The target is the AraC effector-binding domain-containing protein from Pseudomonas.

Target sequence: MDEQKRVEVAEPRFEHGHFLLIAGFRGRFTQDSAKDIPTLWEKFLPHLGKIPGQKNEVTYGVCSNFDGKGGFDYIAGVEISKLDDLDQKVYQWVEVLPRQYAVFEHQGPLDQLPQTLQYIYKTWLPTSHYVELNAPELERYSADFNPRLHTGKLEICVPVDSKKA

Starting binder sequence, the first parent sequence: RRLSDREFYAIIRLIDLLYYEVVEDDPDDDEIIDLWNDFIDEVIEIFDRAFEDDDVDPDDAFDELFDAIFGFLDRVRRLRR

Structure prediction before any mutation:
């Protein structure tokens, strides 16, 4: 694979991610049902700003528990401070442990997002000194993210570790 | 290698986001709707081949999906000029 033309896609930034407690609506998805994730967001968005303990209006899509057979968990939610006040009959939650992320940022219109995703999987991961961890991947949406208004930003946070020498 | 769950997930989420930016931005434009429907038909065909035919190379299927996405975006840009 020749990636000589990848100059147009920004290199990732690295973060040491802190513990996150994400509350919202969670489901189990397969290759056949992953198209139903937008329905989960439709269910979640009316609750934004109303979830007990919600820290801010940054929203997360958290994809985790990949089984290698096409299955994974997905939650649409927000960070909360603690479980104590969460109505667990209404909301689900997930814990994201501290780890390093390669963070790929998108602002404005989504016309560069396909290039970013292609870069991550076809270029950056295969040729970098990092390996992707079997750990949650984050979609982090700024509070003002709106794809119709072309506002805010989306960050793809890929869990990584350095390759061992 | 296999098309990973994460790669597949990323494609689906990308398509969902593109719908909001492209189709819902101009929901009464029949030409945009036709382009979208043709694009989705292409994506479905690629997925069906990749999951039904053991001979399909997953790297080729992933490349075909991105070719479809970039081709769709090119057609939208030409229409809006």

Every structure and every effect described here was computed by a structure prediction model; nobody has measured binding.

Q: What happens when D5E, L14Y and F66R are made together in the starting binder?

A: This design is predicted to diminish binding severely, and the parent sequence stays as it was. Binder D5 hydrogen-bonds to the target's backbone at G68 and G70, L14 sits against target L113, P114 and L117, and F66 covers P114, L117 and Q118. The model finds no reliable placement for the new side chains. F66R may hurt by putting a charge on a greasy patch, but the three replacements are not separated.

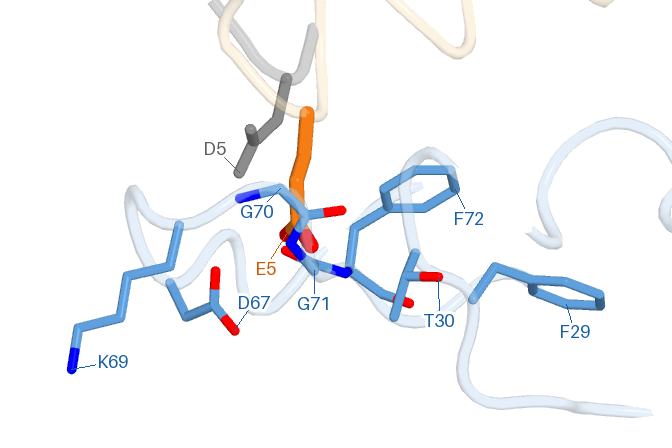
D5E on the binder, laid onto the earlier design's pose, with the old side chain gray, the new one orange and target residues including D67, G70 and F72 blue. Here and below, any dashes link polar atoms that lie close in one sampled model; some don't hold up in repeat predictions, and the text doesn't count them.

Q: Next, helix 1 takes Y9L and E24L while helix 2 takes F51L. How does the parent sequence respond?

A: The combination is predicted to be highly deleterious and is dropped. Binder Y9 lies against target C63, F72 and Y74 and hydrogen-bonds to E139; E24 forms a salt bridge with target R148; F51 touches target Q31. None of the leucines is placed reliably. Leucine can offer neither the hydroxyl of Y9 nor the charge of E24, a likely but unproven reason for the loss.

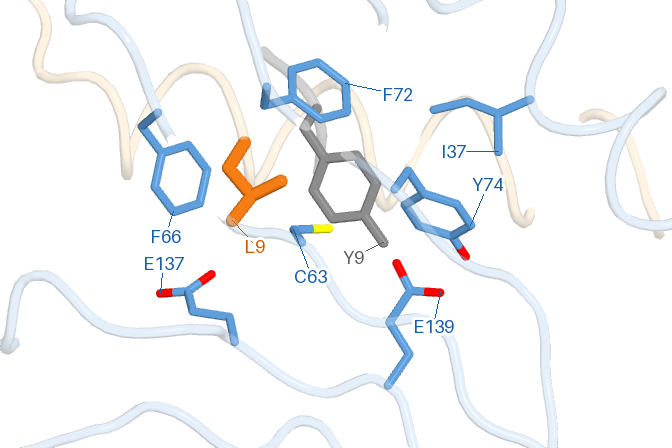
Y9L on the binder, with target residues including C63, F72, Y74 and E139.

Q: What does I40E do, on helix 2?

A: It is a better predicted binder, so E40 joins the parent sequence. Neither I40 nor E40 has a lasting contact with the target here. The visible change is elsewhere: binder Y20 now rests against target R148 and hydrogen-bonds to it through both backbone and side chain. Why a distant replacement would bring this about, the contacts do not say.

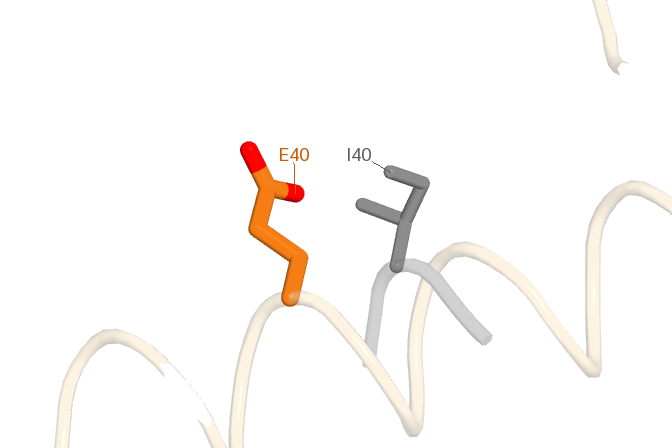
I40E on the binder, with no target residue close enough to be drawn.

Q: And D48R with F70I?

A: Predicted affinity decreases greatly, and both replacements are discarded. Binder D48 only grazes target Q31, whereas F70, on helix 3, lies against target P114, Q115 and Q118. With the pair in place, the model gives no dependable interface. Losing the flat aromatic ring of F70 is a plausible cause, though D48R also reverses a charge and cannot be excluded.

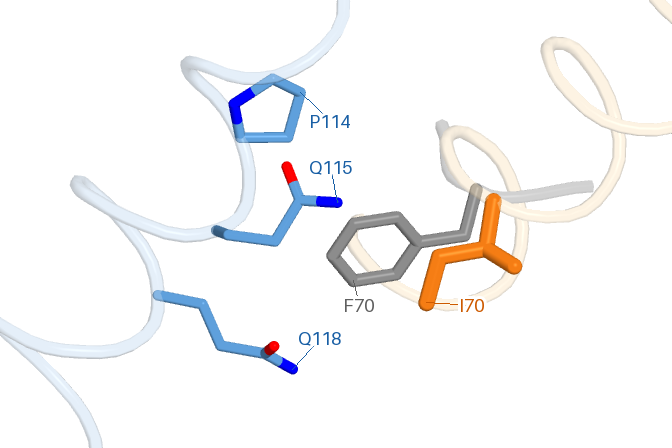
F70I on the binder, laid onto the earlier design's pose, with target residues P114, Q115 and Q118.

Q: Two helix 1 positions change together: F8R and I12L. Does the interface gain or lose?

A: It gains: the pair is predicted to be beneficial, and both replacements are carried forward. F8 touched target T30 and Q31, while R8 makes only marginal contact with target K69 and G70. L12 keeps I12's contact with target A34 and adds Q31. Leucine preserves the greasy character at position 12, but these modest contact changes do not clearly explain the gain.

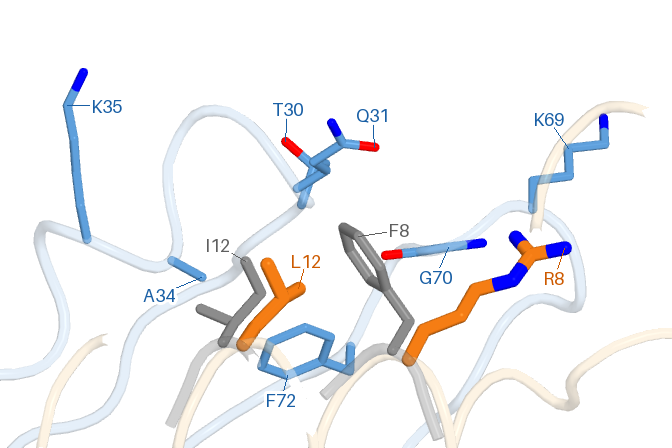
F8R and I12L on the binder, with target residues including T30, Q31, A34, K69 and G70.

Q: What if R6K and L14S are introduced together?

A: This is a far poorer predicted binder, so the parent sequence keeps R6 and L14. K6 retains the salt bridge with target E132 but loses the one with E137. S14 touches only target P114, giving up L113 and L117, and binder Y20 loses its contacts with R148. Small, polar serine probably fills the greasy site poorly, but the share owed to each replacement is unknown.

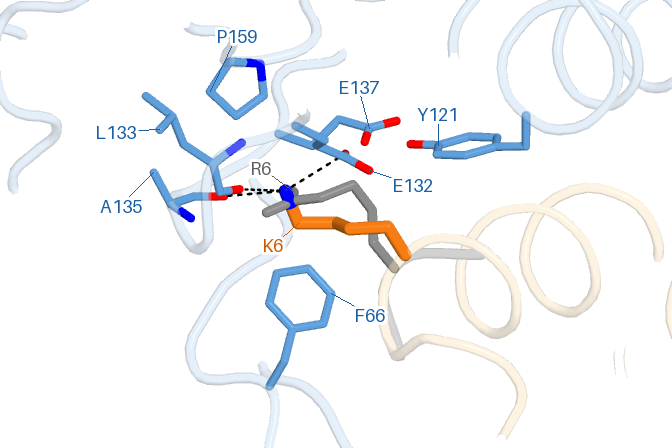
R6K on the binder, with target residues including F66, E132, A135 and E137.

Q: How does the single replacement F66Y, on helix 3, fare?

A: It is predicted to be strongly damaging and is not kept. F66 touches target P114, L117 and Q118; Y66 keeps the last two, gains K122 and loses P114. Nearby, binder L18 also loses target D111 and P114. One added hydroxyl is the only chemical difference, so the likely problem is polarity where a plain aromatic ring is preferred.

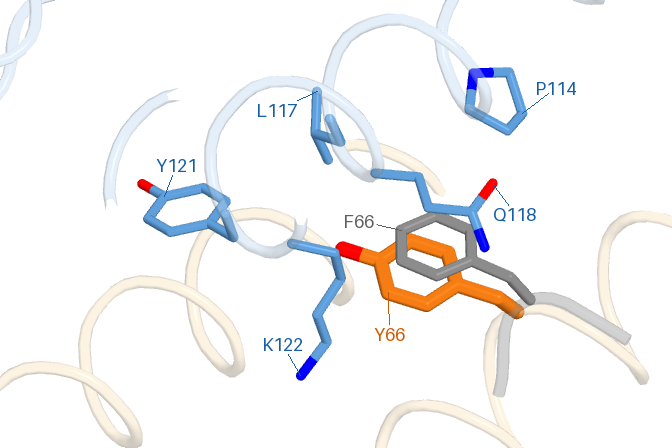
F66Y on the binder, with target residues P114, L117, Q118, Y121 and K122.

Q: L18Q, F70V and L73A come as a set. What is their effect?

A: They are predicted to diminish binding drastically, and none is retained. Binder L18 rests against target D111 and P114, F70 against P114, Q115 and Q118, and L73 against D111. The replacements yield no trustworthy arrangement. Together they remove much greasy surface, which probably matters, but no single one can be blamed.

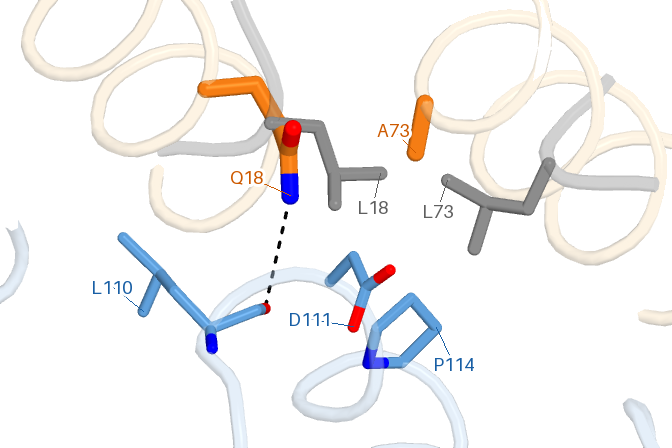
L18Q and L73A on the binder, with target residues L110, D111 and P114.

Q: What follows from R13Y alone?

A: Predicted affinity drops heavily, and R13 remains. In the parent sequence, this helix 1 arginine forms a salt bridge with target E139, hydrogen-bonds to Y141 and lies against I37 and Y74. Tyrosine carries no positive charge to pair with E139, which probably accounts for much of the loss; the model cannot settle the new side chain.

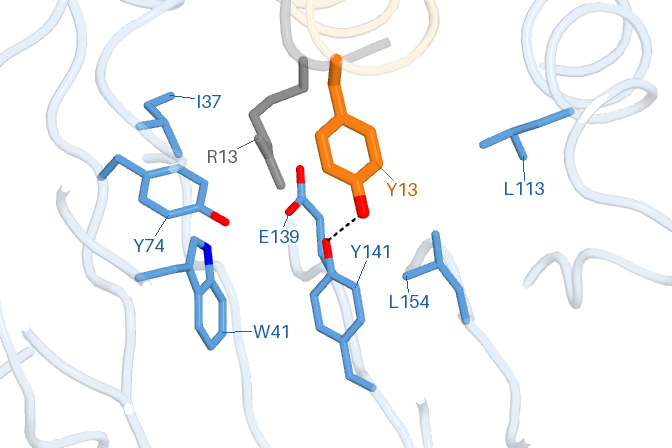
R13Y on the binder, with target residues including I37, Y74, E139 and Y141.

Q: Helix 1 now receives R6N, A10I and Y20D at once. What does the model make of it?

A: It is a much poorer predicted binder, and the parent sequence is unchanged. The binder adopts a different pose: N6 comes only marginally near target D84, I10 has no lasting contact, and D20 hydrogen-bonds to target H18. The old salt bridges from R6 to target E132 and E137 are gone. N6 has no charge with which to restore them, but the three effects cannot be separated.

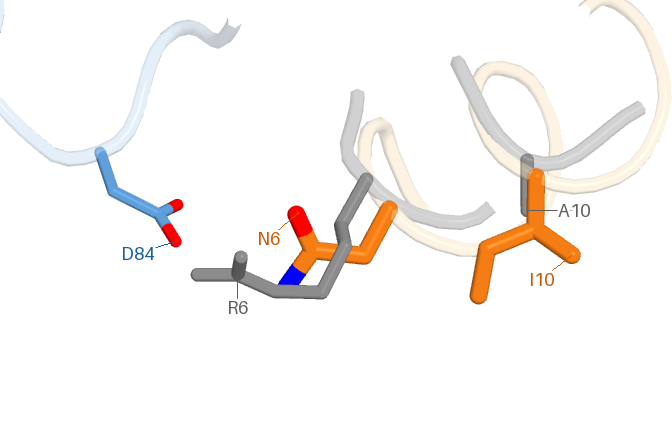
R6N and A10I on the binder, with the old binder laid onto the new pose and target residue D84.

Q: Do I44L on helix 2 and D54P in a loop matter?

A: Together they are predicted to be neutral, and the parent sequence stays. Both I44 and L44 merely brush target Q31, and position 54 has no lasting contact before or after. Isoleucine and leucine are similar in size and greasiness, so little change at this edge is unsurprising.

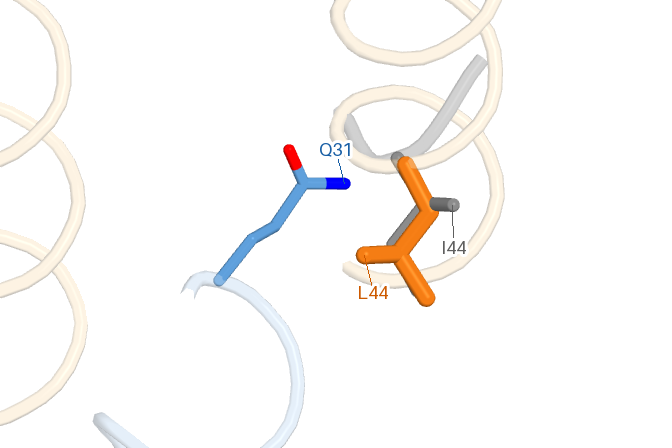
I44L on the binder, with target residue Q31.

Q: What of E7F combined with L14Y?

A: The pair is predicted to be deleterious, and neither is adopted. F7 still touches target Y121, as E7 did. Y14 keeps target L113, P114 and L117, adds L110 and hydrogen-bonds to L110's backbone. Yet binder L17 loses L110, and L18 loses D111 and P114. The larger ring at 14 may crowd these neighbours, though E7F could contribute.

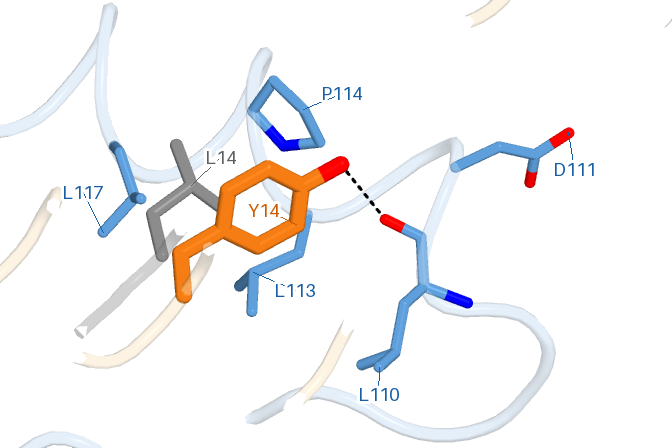
L14Y on the binder, with target residues L110, D111, L113, P114 and L117.

Q: Would D25P and F70Y alter the prediction?

A: Hardly: the two are predicted to be tolerated, with no real gain, so the parent sequence stands. P25 sits against target R148, which D25 only skimmed. Y70 keeps F70's contacts with target P114, Q115 and Q118 and adds a hydrogen bond to Q118. Tyrosine retains the aromatic ring, which probably explains why it is accepted here.

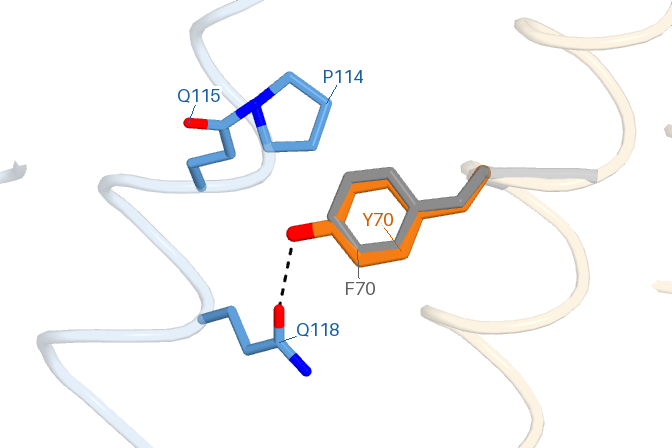
F70Y on the binder, with target residues P114, Q115 and Q118.

Q: Y20I is made by itself near the end of helix 1. What is the result?

A: Predicted affinity is essentially unchanged, and Y20 is kept. Y20 touches target P147 and R148 and hydrogen-bonds to R148 through its backbone; I20 keeps only P147. Meanwhile binder R77 gains a salt bridge with target D111, which may offset the loss. Uncharged, greasy isoleucine seems adequate beside P147.

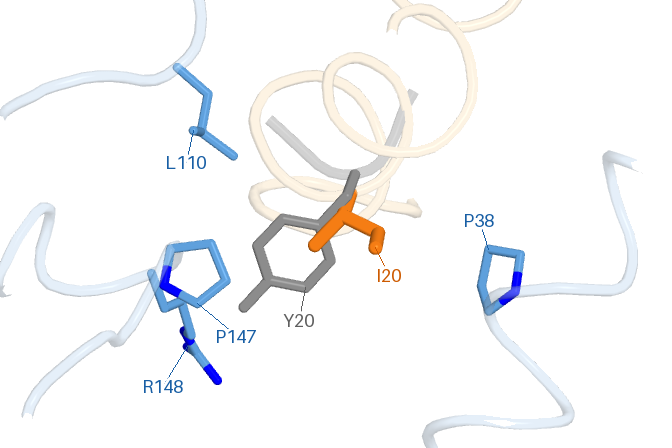
Y20I on the binder, with target residues P38, L110, P147 and R148.

Q: What do D5E, D16A and F47L do as a group?

A: They are predicted to boost binding, and all three enter the parent sequence. E5 still touches target F66 and G68 but loses D5's backbone hydrogen bonds and its close approach to like-charged D67. A16 and L47 have only light contacts. Binder R8 now hydrogen-bonds to target Q31, and Y19 reaches K35. Less repulsion from D67 may help, but the gain belongs to the group.

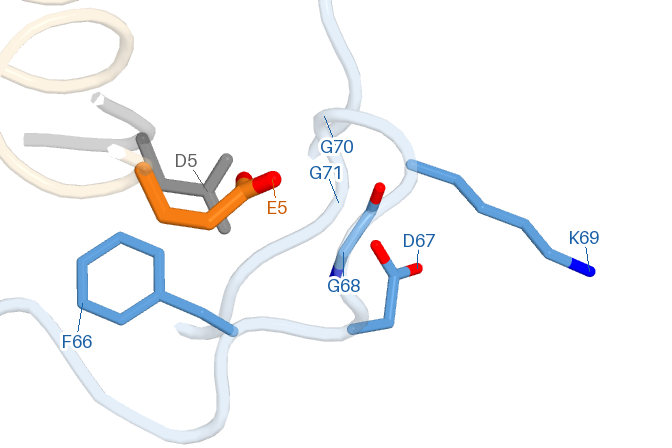
D5E on the binder, with target residues including F66, D67, G68 and G70.

Q: Now Y9L and L14S are paired. How does that design compare?

A: It is predicted to be severely damaging, so Y9 and L14 stay. Y9 lies among target C63, F66, F72 and Y74 and hydrogen-bonds to E139, while L14 covers L113, P114 and L117. The model cannot place either newcomer with assurance. One loses an aromatic ring and the other greasy bulk; either could be responsible.

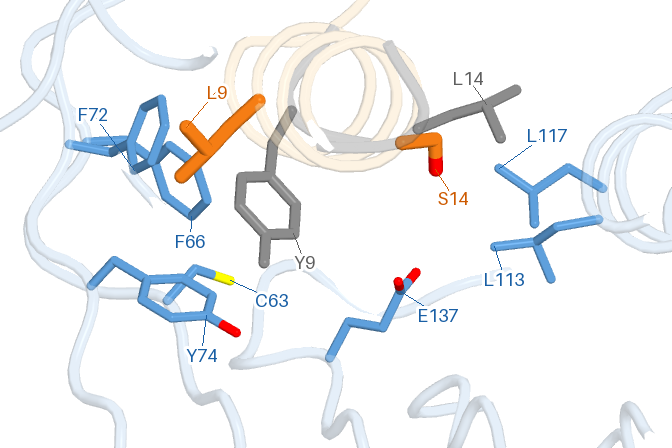
Y9L and L14S on the binder, laid onto the earlier design's pose, with target residues including F72, Y74, L113 and L117.

Q: And R6K together with L73V?

A: Binding is predicted to fall sharply, and the parent sequence holds. K6 keeps the salt bridge with target E132 and the hydrogen bonds to the backbone of L133 and A135, but no longer rests against A135. V73 only skims target D111, perhaps because valine is shorter than leucine. Binder D59 also loses its salt bridge with target K122. Which replacement does the harm is unresolved.

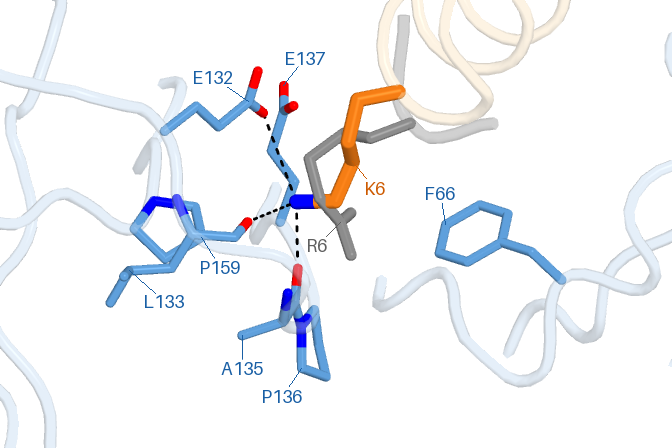
R6K on the binder, with target residues including F66, E132, L133 and A135.

Q: Last, what does Y20R do?

A: Alone, it is a far poorer predicted binder, and it is rejected. Y20 touches target P38, L110, P147 and R148 and hydrogen-bonds to R148; R20 keeps only P38. Binder E21 also loses its salt bridge with R148. Placing a positive charge near target R148 probably causes repulsion.

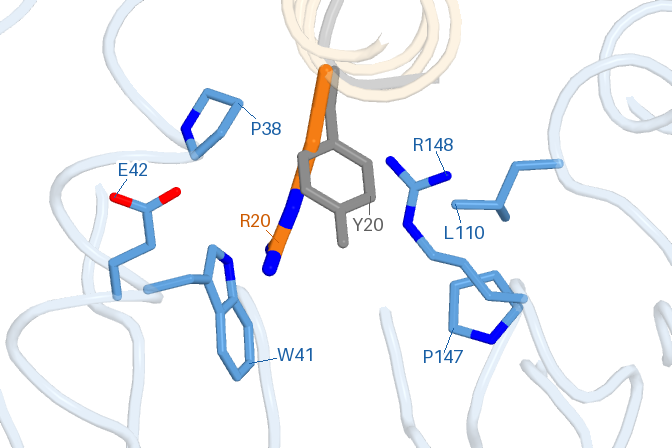
Y20R on the binder, with target residues including P38, L110, P147 and R148.

Q: Which sequence is best overall?

A: It is the one carrying D5E, F8R, I12L, D16A, I40E and F47L, predicted to bind far better than the starting binder.

Final binder sequence: RRLSERERYAILRLIALLYYEVVEDDPDDDEIIDLWNDFEDEVIEILDRAFEDDDVDPDDAFDELFDAIFGFLDRVRRLRR

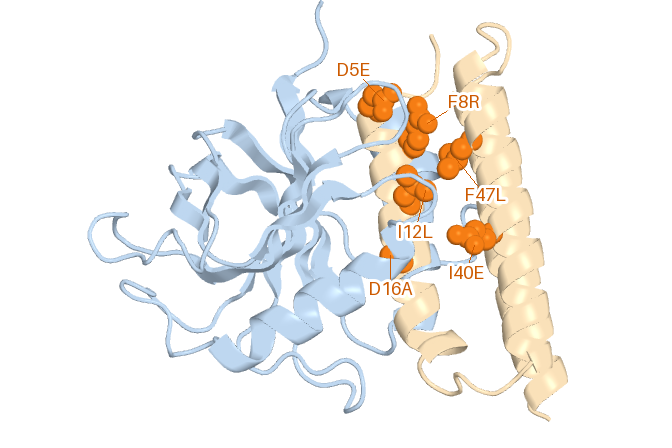
The whole final complex, with the target pale blue, the binder pale orange and the side chains that differ from the start as orange spheres.

Q: What, then, does this target want from a binder?

A: The predictions favor a helix 1 that presents arginine at 13 for target E139; losing that charge is costly on its own. They also favor keeping R6 beside E132, Y9 among C63, F72 and Y74, and L14 against L113, P114 and L117, although changes there were only tested in company. On helix 3, position 66 favors plain phenylalanine, and position 70 appears to need an aromatic ring, since tyrosine is tolerated while designs with isoleucine or valine fail. Leucines at 18 and 73 look worth keeping, with less certainty. Position 20 accepts tyrosine or isoleucine, but arginine beside target R148 is best avoided. Acids suit the neighbourhood of target K122, where D59 and D63 form salt bridges, and E40 pairs with K35 in the final model. The edge near Q31 is more forgiving. Above all, the predictions advise against putting polar or undersized side chains on the greasy patch around P114 and L117.